The target is dodecin, a bacterial flavoprotein.

Target sequence: MSHHTYKIIELVGSSPIGTDDAIKSAIAKASLTVKHLEWFEVVETRGHIVDGAVAHFQVTLKVGFRIED

Starting antibody Fv, with heavy (HC) and light (LC) chains each numbered sequentially: VH: EVQLVQSGAEVKKPGSSVKVSCKASGGIFKNYSFSWVRQAPGQGLEWMGAIMVAFNYLNYAQKFQGRVTITADESTSTAYMELSSLRSEDTAVYYCARSRLGGTALEYWGQGTLVTVSS VL: NFMLTQPHSVSESPGKTVTISCTRSSGSIGDVFAQWYQQRPGSAPTTVIYEDDKRPSGVPDRFSGSIDSSSNSASLTISGLKTEDEADYYCQSSDSVETARVFGGGTKLTVL

A model of the two together, with the target as the first chain:
Amino acid sequence: MSHHTYKIIELVGSSPIGTDDAIKSAIAKASLTVKHLEWFEVVETRGHIVDGAVAHFQVTLKVGFRIED
Amino acid sequence: EVQLVQSGAEVKKPGSSVKVSCKASGGIFKNYSFSWVRQAPGQGLEWMGAIMVAFNYLNYAQKFQGRVTITADESTSTAYMELSSLRSEDTAVYYCARSRLGGTALEYWGQGTLVTVSS
Amino acid sequence: NFMLTQPHSVSESPGKTVTISCTRSSGSIGDVFAQWYQQRPGSAPTTVIYEDDKRPSGVPDRFSGSIDSSSNSASLTISGLKTEDEADYYCQSSDSVETARVFGGGTKLTVL
């Protein structure tokens, strides 16, 4: 069995569209600078309400990635 | 079949602006990132910036910050790059290139658009 | 930003192996993915290696990519050289902070 070590980073995605969009955009941005993103875990979902409507969805997530070197 | 078809060659005067289009087919347009890369005659490739269409996330190379504007129109599946305050050293072939959202590889390239800035 | 340095030109005989280096001036090249592009005269570039060492469909397995952390470089190796491999080759890396993509200066491969 190989001894892989993983790091976890915490991201907050924000989206006026929905929680899926907030997660996807946060992961896409993180992938530009971090290799080997392998899983995510939603920690919490929050939202900003303006005039009775959700203005933004905010998702805090932990994202795991493998250290290669 | 993936195709990126760019607008035709342009001749511009110094100080003016140029807007190059890149019509994409193959796949769902908003699920991609589009980069703009230029190549001066006899020179190498230079990345100018990109847009993640679905998120309207723009990323510009520092050298072009303030002169380049990248946009996308989902209704026509077309990405655009506008370069202002043109100078003779802006003479180059301008390429659009498509990437996956979150991907760093420029997987498909347009045919290139020659922009000539003549004094 | 940082710079990627490639040799200006390399040449080698058909059937032989060539390695094109791409050295990053600051920041670890291993922290982000590297790509390699081939450009024949008059044509747009095409990808021959992505994500350090992967080949797109249709690229022969005689093309390989690698990362060397000790020299802070990426390498493109082409074995079994063919005359059709004669082209310009560009490496690409990314700024880990600003996410800007950076190309090397390019290498002209001549197959003699």
């Amino acid at each position: 069995m190989s001894h892989h070590t993983y790091k976890i980073i915490e991201l907050v995605g924000s989206s006026p569209i929905g929680t899926d969009d907030a997660i996807k955009s946060a992961i896409a941005k993180a992938s530009l600078t971090v290799k080997h993103l392998e899983w995510f875990e939603v920690v919490e979902t929050r939202g900003h309400i303006v005039d009775g409507a959700v203005a933004h969805f905010q998702v805090t997530l932990k994202v795991g990635f493998r250290i290669e070197d | 079949e993936v195709q990126l078809v760019q607008s035709g060659a342009e001749v511009k005067k110094p100080g003016s602006s140029v807007k190059v289009s890149c019509k994409a087919s193959g796949g769902i347009f908003k699920n991609y990132s589009f980069s703009w890369v230029r190549q001066a005659p006899g020179q190498g490739l230079e990345w100018m910036g990109a847009i993640m269409v679905a998120f309207n996330y723009l990323n510009y190379a520092q050298k072009f910050q303030g002169r380049v504007t990248i946009t996308a129109d989902e209704s026509t599946s077309t990405a655009y790059m506008e370069l202002s305050s043109l100078r003779s050293e802006d003479t180059a072939v301008y390429y659009c290139a498509r990437s996956r959202l979150g991907g760093t590889a420029l997987e498909y390239w347009g045919q290139g658009t020659l922009v000539t800035v003549s004094s | 930003n940082f710079m990627l340095t490639q040799p200006h030109s390399v040449s080698e005989s058909p059937g032989k192996t060539v390695t094109i280096s791409c050295t990053r001036s600051s920041g670890s090249i291993g922290d982000v993915f590297a790509q390699w592009y081939q450009q024949r005269p008059g044509s747009a570039p095409t990808t021959v290696i992505y994500e350090d060492d992967k080949r797109p469909s249709g690229v022969p397995d005689r093309f390989s990519g690698s990362i060397d952390s000790s020299s802070n470089s990426a390498s493109l190796t082409i074995s079994g050289l063919k005359t059709e491999d004669e082209a310009d080759y560009y490496c690409q890396s990314s700024d880990s902070v600003e996410t800007a993509r950076v190309f090397g200066g390019g290498t002209k491969l001549t197959v003699l």

Every structure and binding outcome described here is a computed prediction, not a measurement.

Candidate 1, LC Thr99→Glu versus the starting design: predicted to bind better. In CDR-L3, the threonine rests against target Leu32 and Thr33, while the glutamate keeps only the Leu32 contact. Packing alone does not explain the gain, although a negative charge may suit the neighborhood of target Lys29. This candidate becomes the template, the best design so far and the one on which the next replacement is made.

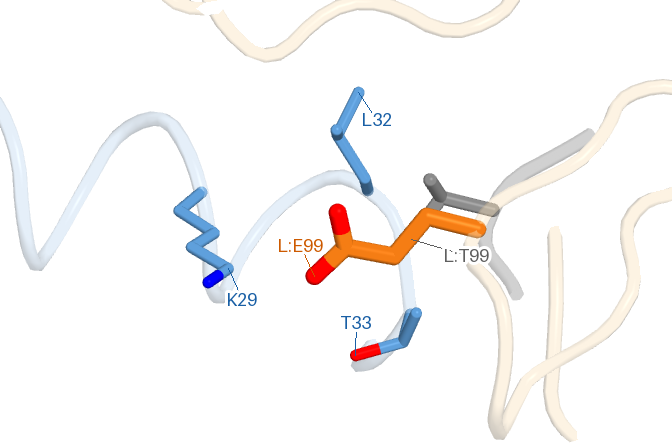
LC Thr99→Glu, with the old side chain in gray, the new one in orange, and target Lys29, Leu32 and Thr33 in blue. Dashes in these pictures mark polar contacts in a single prediction; the text counts only contacts that most of the models share.

Candidate 2, the HC Phe55→Met variant, is expected to lose much of the template's affinity. The CDR-H2 phenylalanine lies against Asp21, Lys24 and Ser25 on a target helix. With methionine, the prediction no longer settles on a reliable binding arrangement. A flat, rigid ring probably covers this surface in a way that a flexible chain cannot. HC Phe55 stays.

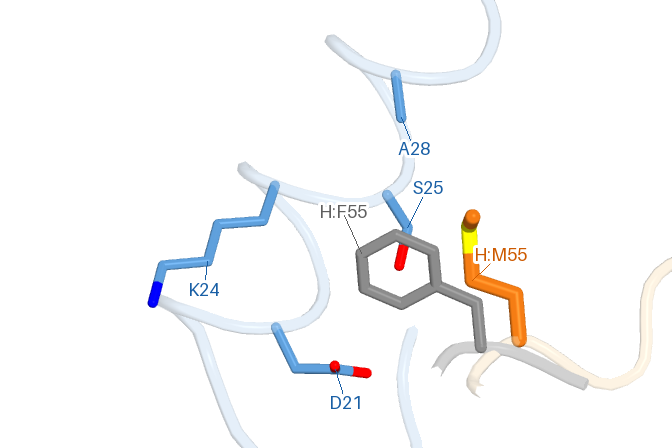
HC Phe55→Met beside target Asp21, Lys24, Ser25 and Ala28.

In candidate 3, the predicted effect of HC Gly102→Leu on binding is strongly detrimental. This CDR-H3 glycine only grazes target Ala28, Ser31 and Leu32, and the leucine variant cannot be placed on the target with confidence. A side chain here may crowd the helix or restrict a loop shape that glycine allows. The template is unchanged.

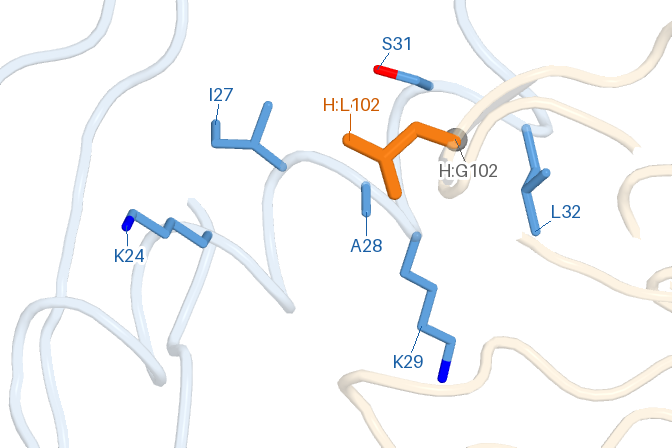
HC Gly102→Leu laid onto the template's pose, with target Lys24, Ile27, Ala28, Lys29, Ser31 and Leu32.

Benchmarked against the template, candidate 4, LC Glu99→Tyr, ranks lower for predicted binding. The glutamate touches target Leu32, whereas the tyrosine leans on target Thr33. The ring finds a contact, but that apparently does not make up for removing the negative charge near target Lys29. LC Glu99 is kept.

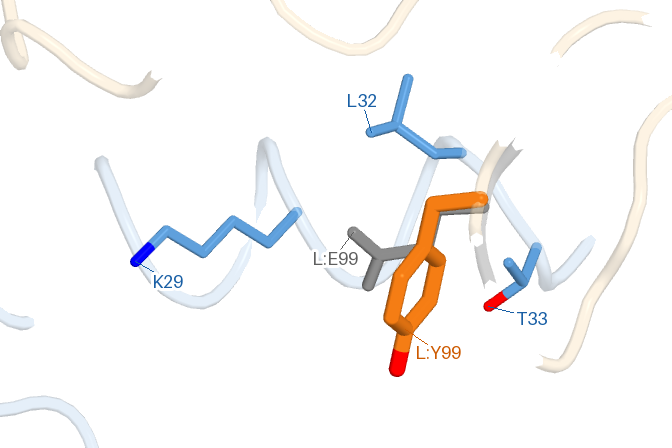
LC Glu99→Tyr with target Lys29, Leu32 and Thr33.

Candidate 5, LC Asp95→Pro versus the template: predicted to bind worse. Both residues merely brush target Thr33, so direct contacts do not account for the difference. Proline restricts the backbone and removes an amide hydrogen, which could disturb the shape of CDR-L3. The replacement is dropped.

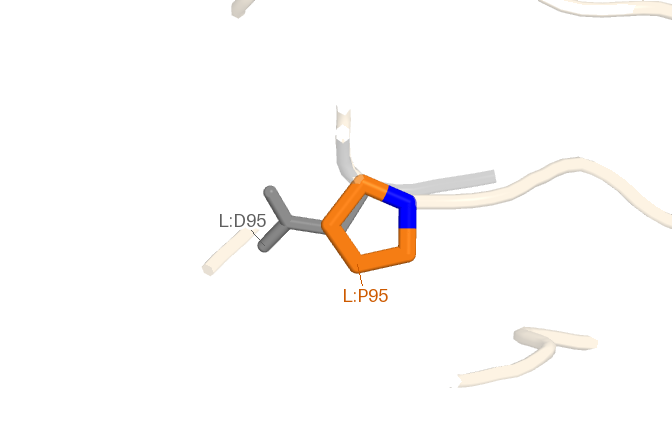
LC Asp95→Pro, with no target residue near enough to be drawn.

Candidate 6, the LC Val32→His variant, is expected to keep roughly the affinity of the template. In CDR-L1, the valine sits against target Thr33 and makes a backbone hydrogen bond to target Lys35. Histidine preserves the packing without the hydrogen bond, which suggests that this bond is dispensable. With no clear gain, the template keeps valine.

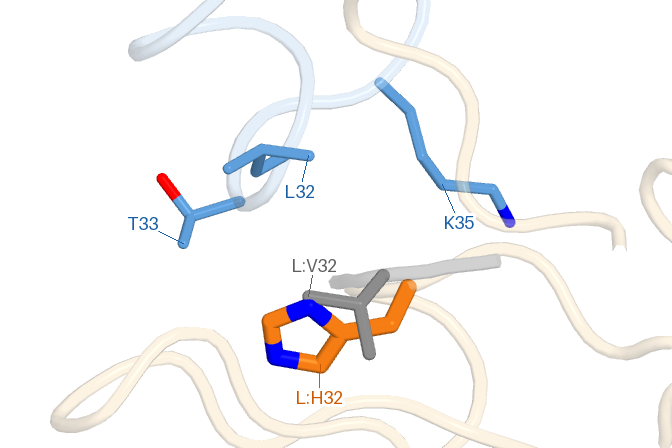
LC Val32→His near target Leu32, Thr33 and Lys35.

In candidate 7, the computed effect of LC Ser94→Gly on binding is severely detrimental. The CDR-L3 serine hardly reaches target Leu32, yet without it no dependable model of the complex emerges. So faint a contact cannot explain the loss. Glycine may instead loosen the loop or remove support within the antibody. The replacement is not carried forward.

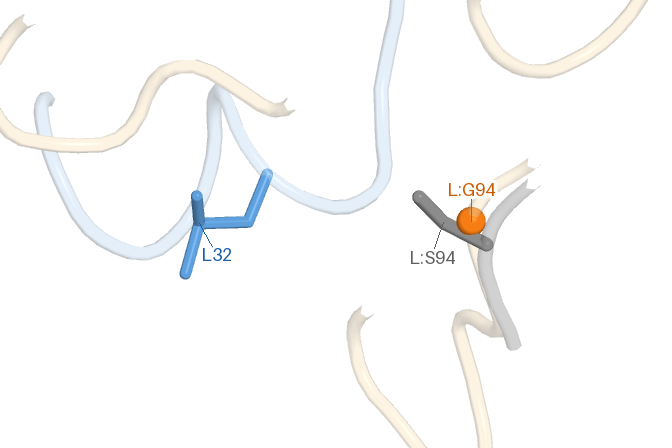
LC Ser94→Gly superimposed on the template's pose, with target Leu32.

Compared with the template, candidate 8, HC Phe55→Ile, ranks far lower for predicted binding. The phenylalanine covers target Asp21, Lys24 and Ser25, while isoleucine leaves the binding mode uncertain. Both a flexible and a branched hydrophobic side chain fare poorly here, so the ring's shape seems to matter beyond hydrophobicity alone. HC Phe55 is retained.

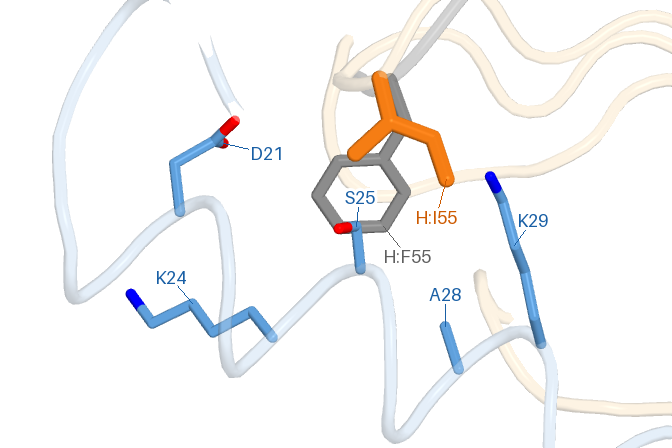
HC Phe55→Ile with target Asp21, Lys24, Ser25, Ala28 and Lys29.

Candidate 9, LC Asp52→Ile versus the template: predicted to bind far worse. The CDR-L2 aspartate forms a salt bridge with target Lys35, although it also lies near the like charge of target Glu68. Isoleucine cannot pair with the lysine, and the variant has no convincing placement on the target. The salt bridge appears to be worth more than any relief from repulsion, and the aspartate stays.

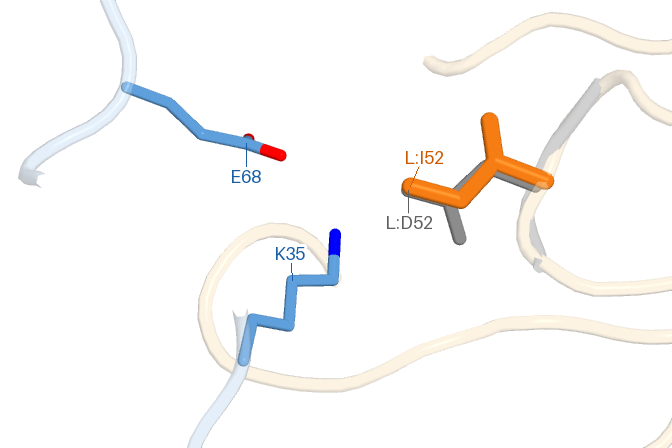
LC Asp52→Ile laid onto the template's pose, with target Lys35 and Glu68.

Candidate 10, the LC Phe33→Trp variant, is expected to gain affinity for the target. Both CDR-L1 rings lie against the target loop residues Lys35 and His36, and the larger indole may cover them more fully. Elsewhere, LC Glu99 gains a salt bridge with target Lys29, while LC Val32 loses its backbone hydrogen bond to target Lys35. Some of the benefit may therefore come from a small shift across the interface. This candidate becomes the template, carrying LC Thr99→Glu + LC Phe33→Trp.

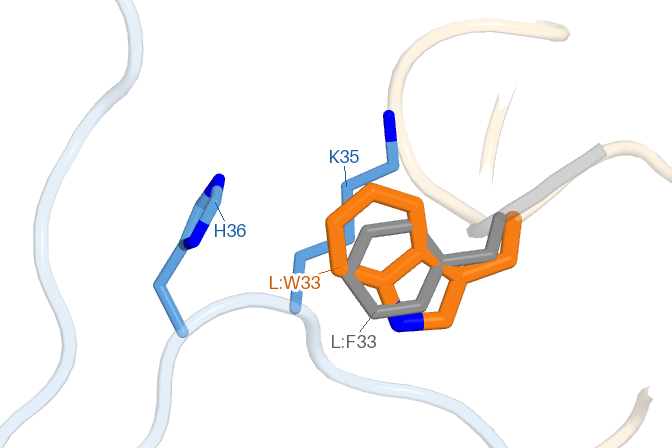
LC Phe33→Trp beside target Lys35 and His36.

In candidate 11, the modelled effect of HC Gly102→Tyr on binding is detrimental. Where glycine skims target Ala28, Ser31 and Leu32, tyrosine presses against target Ile27 and Ala28. As with leucine, the cost may be crowding or a strained loop, perhaps partly offset here by the ring's new packing. The template keeps glycine.

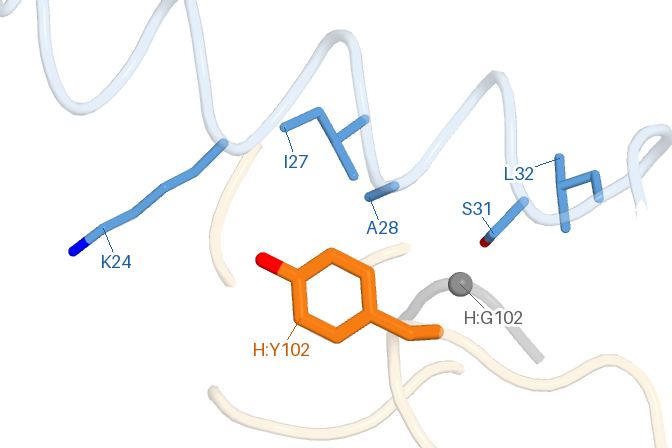
HC Gly102→Tyr with target Lys24, Ile27, Ala28, Ser31 and Leu32.

Set against the template, candidate 12, LC Ser94→Met, ranks higher for predicted binding. Methionine, like serine, makes only glancing contact with target Leu32, so the interface offers no direct explanation. Together with the glycine result, this suggests that a side chain here helps brace CDR-L3, and that methionine fills the space better. LC Met94 joins the template.

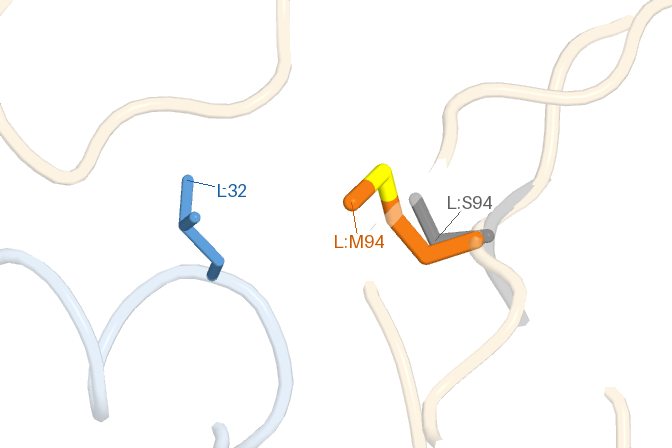
LC Ser94→Met near target Leu32.

Candidate 13, LC Ala34→Val versus the template: predicted to be about equivalent. Neither residue keeps a consistent contact with the target from this CDR-L1 position. The extra bulk seems to be accommodated without benefit, and alanine remains.

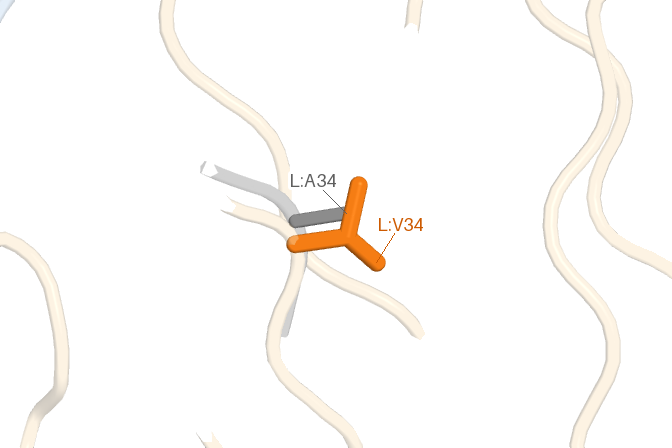
LC Ala34→Val, with no target residue within drawing range.

Candidate 14, the LC Val32→Asp variant, is expected to lose a great deal of affinity. Valine's packing against target Thr33 gives way to marginal contact with target Thr33 and Lys35. LC Glu99 also loses both its packing and its salt bridge with target Lys29. Since histidine is tolerated here, the likely problem is a short, negatively charged side chain that is costly to shield from water, rather than polarity as such. Valine stays.

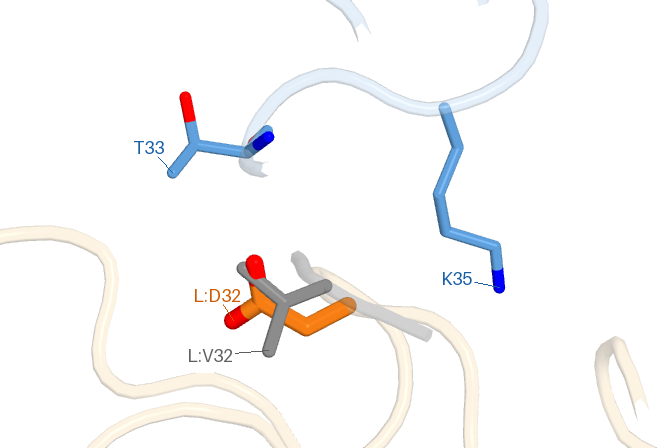
LC Val32→Asp with target Thr33 and Lys35.

In candidate 15, the predicted effect of LC Asp52→Glu on binding is about neutral. Glutamate keeps the salt bridge with target Lys35 and remains close to target Glu68. Read alongside the isoleucine result, this implies that charge matters more than side-chain length here. The template keeps aspartate.

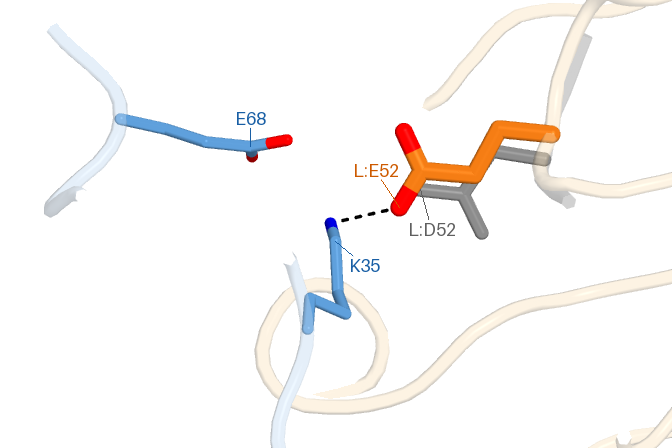
LC Asp52→Glu with target Lys35 and Glu68.

The best design overall is candidate 12, which carries LC Thr99→Glu + LC Phe33→Trp + LC Ser94→Met. Its predicted binding is far better than that of the starting design, and its interface is modelled with moderate confidence.

Final sequence: VH: EVQLVQSGAEVKKPGSSVKVSCKASGGIFKNYSFSWVRQAPGQGLEWMGAIMVAFNYLNYAQKFQGRVTITADESTSTAYMELSSLRSEDTAVYYCARSRLGGTALEYWGQGTLVTVSS VL: NFMLTQPHSVSESPGKTVTISCTRSSGSIGDVWAQWYQQRPGSAPTTVIYEDDKRPSGVPDRFSGSIDSSSNSASLTISGLKTEDEADYYCQSMDSVEEARVFGGGTKLTVL

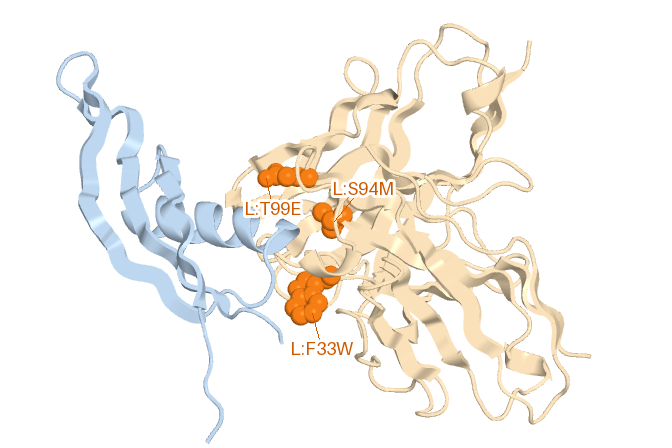
The whole final complex, with the target in pale blue, the antibody in pale orange, and the side chains that differ from the start as orange spheres.

Against dodecin, the predictions favor a binder that covers the target's helical face from Asp21 to Thr33 and the adjoining loop at Lys35 and His36. Along the helix, they favor an aromatic ring at HC 55 over target Asp21, Lys24 and Ser25. Target Lys29 is met by a salt bridge from LC Glu99 and a hydrogen bond from HC Tyr57. HC Met52 and HC Thr104 rest on target Leu32, and LC Ser96 on target Thr33, though these binder positions, like HC Tyr57, are untested. LC 32 does best with a side chain that packs against target Thr33, either valine or histidine.

At the target loop, the predictions favor a broad ring at LC 33, with tryptophan ahead of phenylalanine, and an acid of either length at LC 52 to pair with target Lys35. Behind the main contacts, they prefer methionine at LC 94 and glycine at HC 102. They disfavor methionine or isoleucine at HC 55, bulky side chains at HC 102, loss of the negative charge at LC 52 or LC 99, aspartate at LC 32, glycine at LC 94 and proline at LC 95.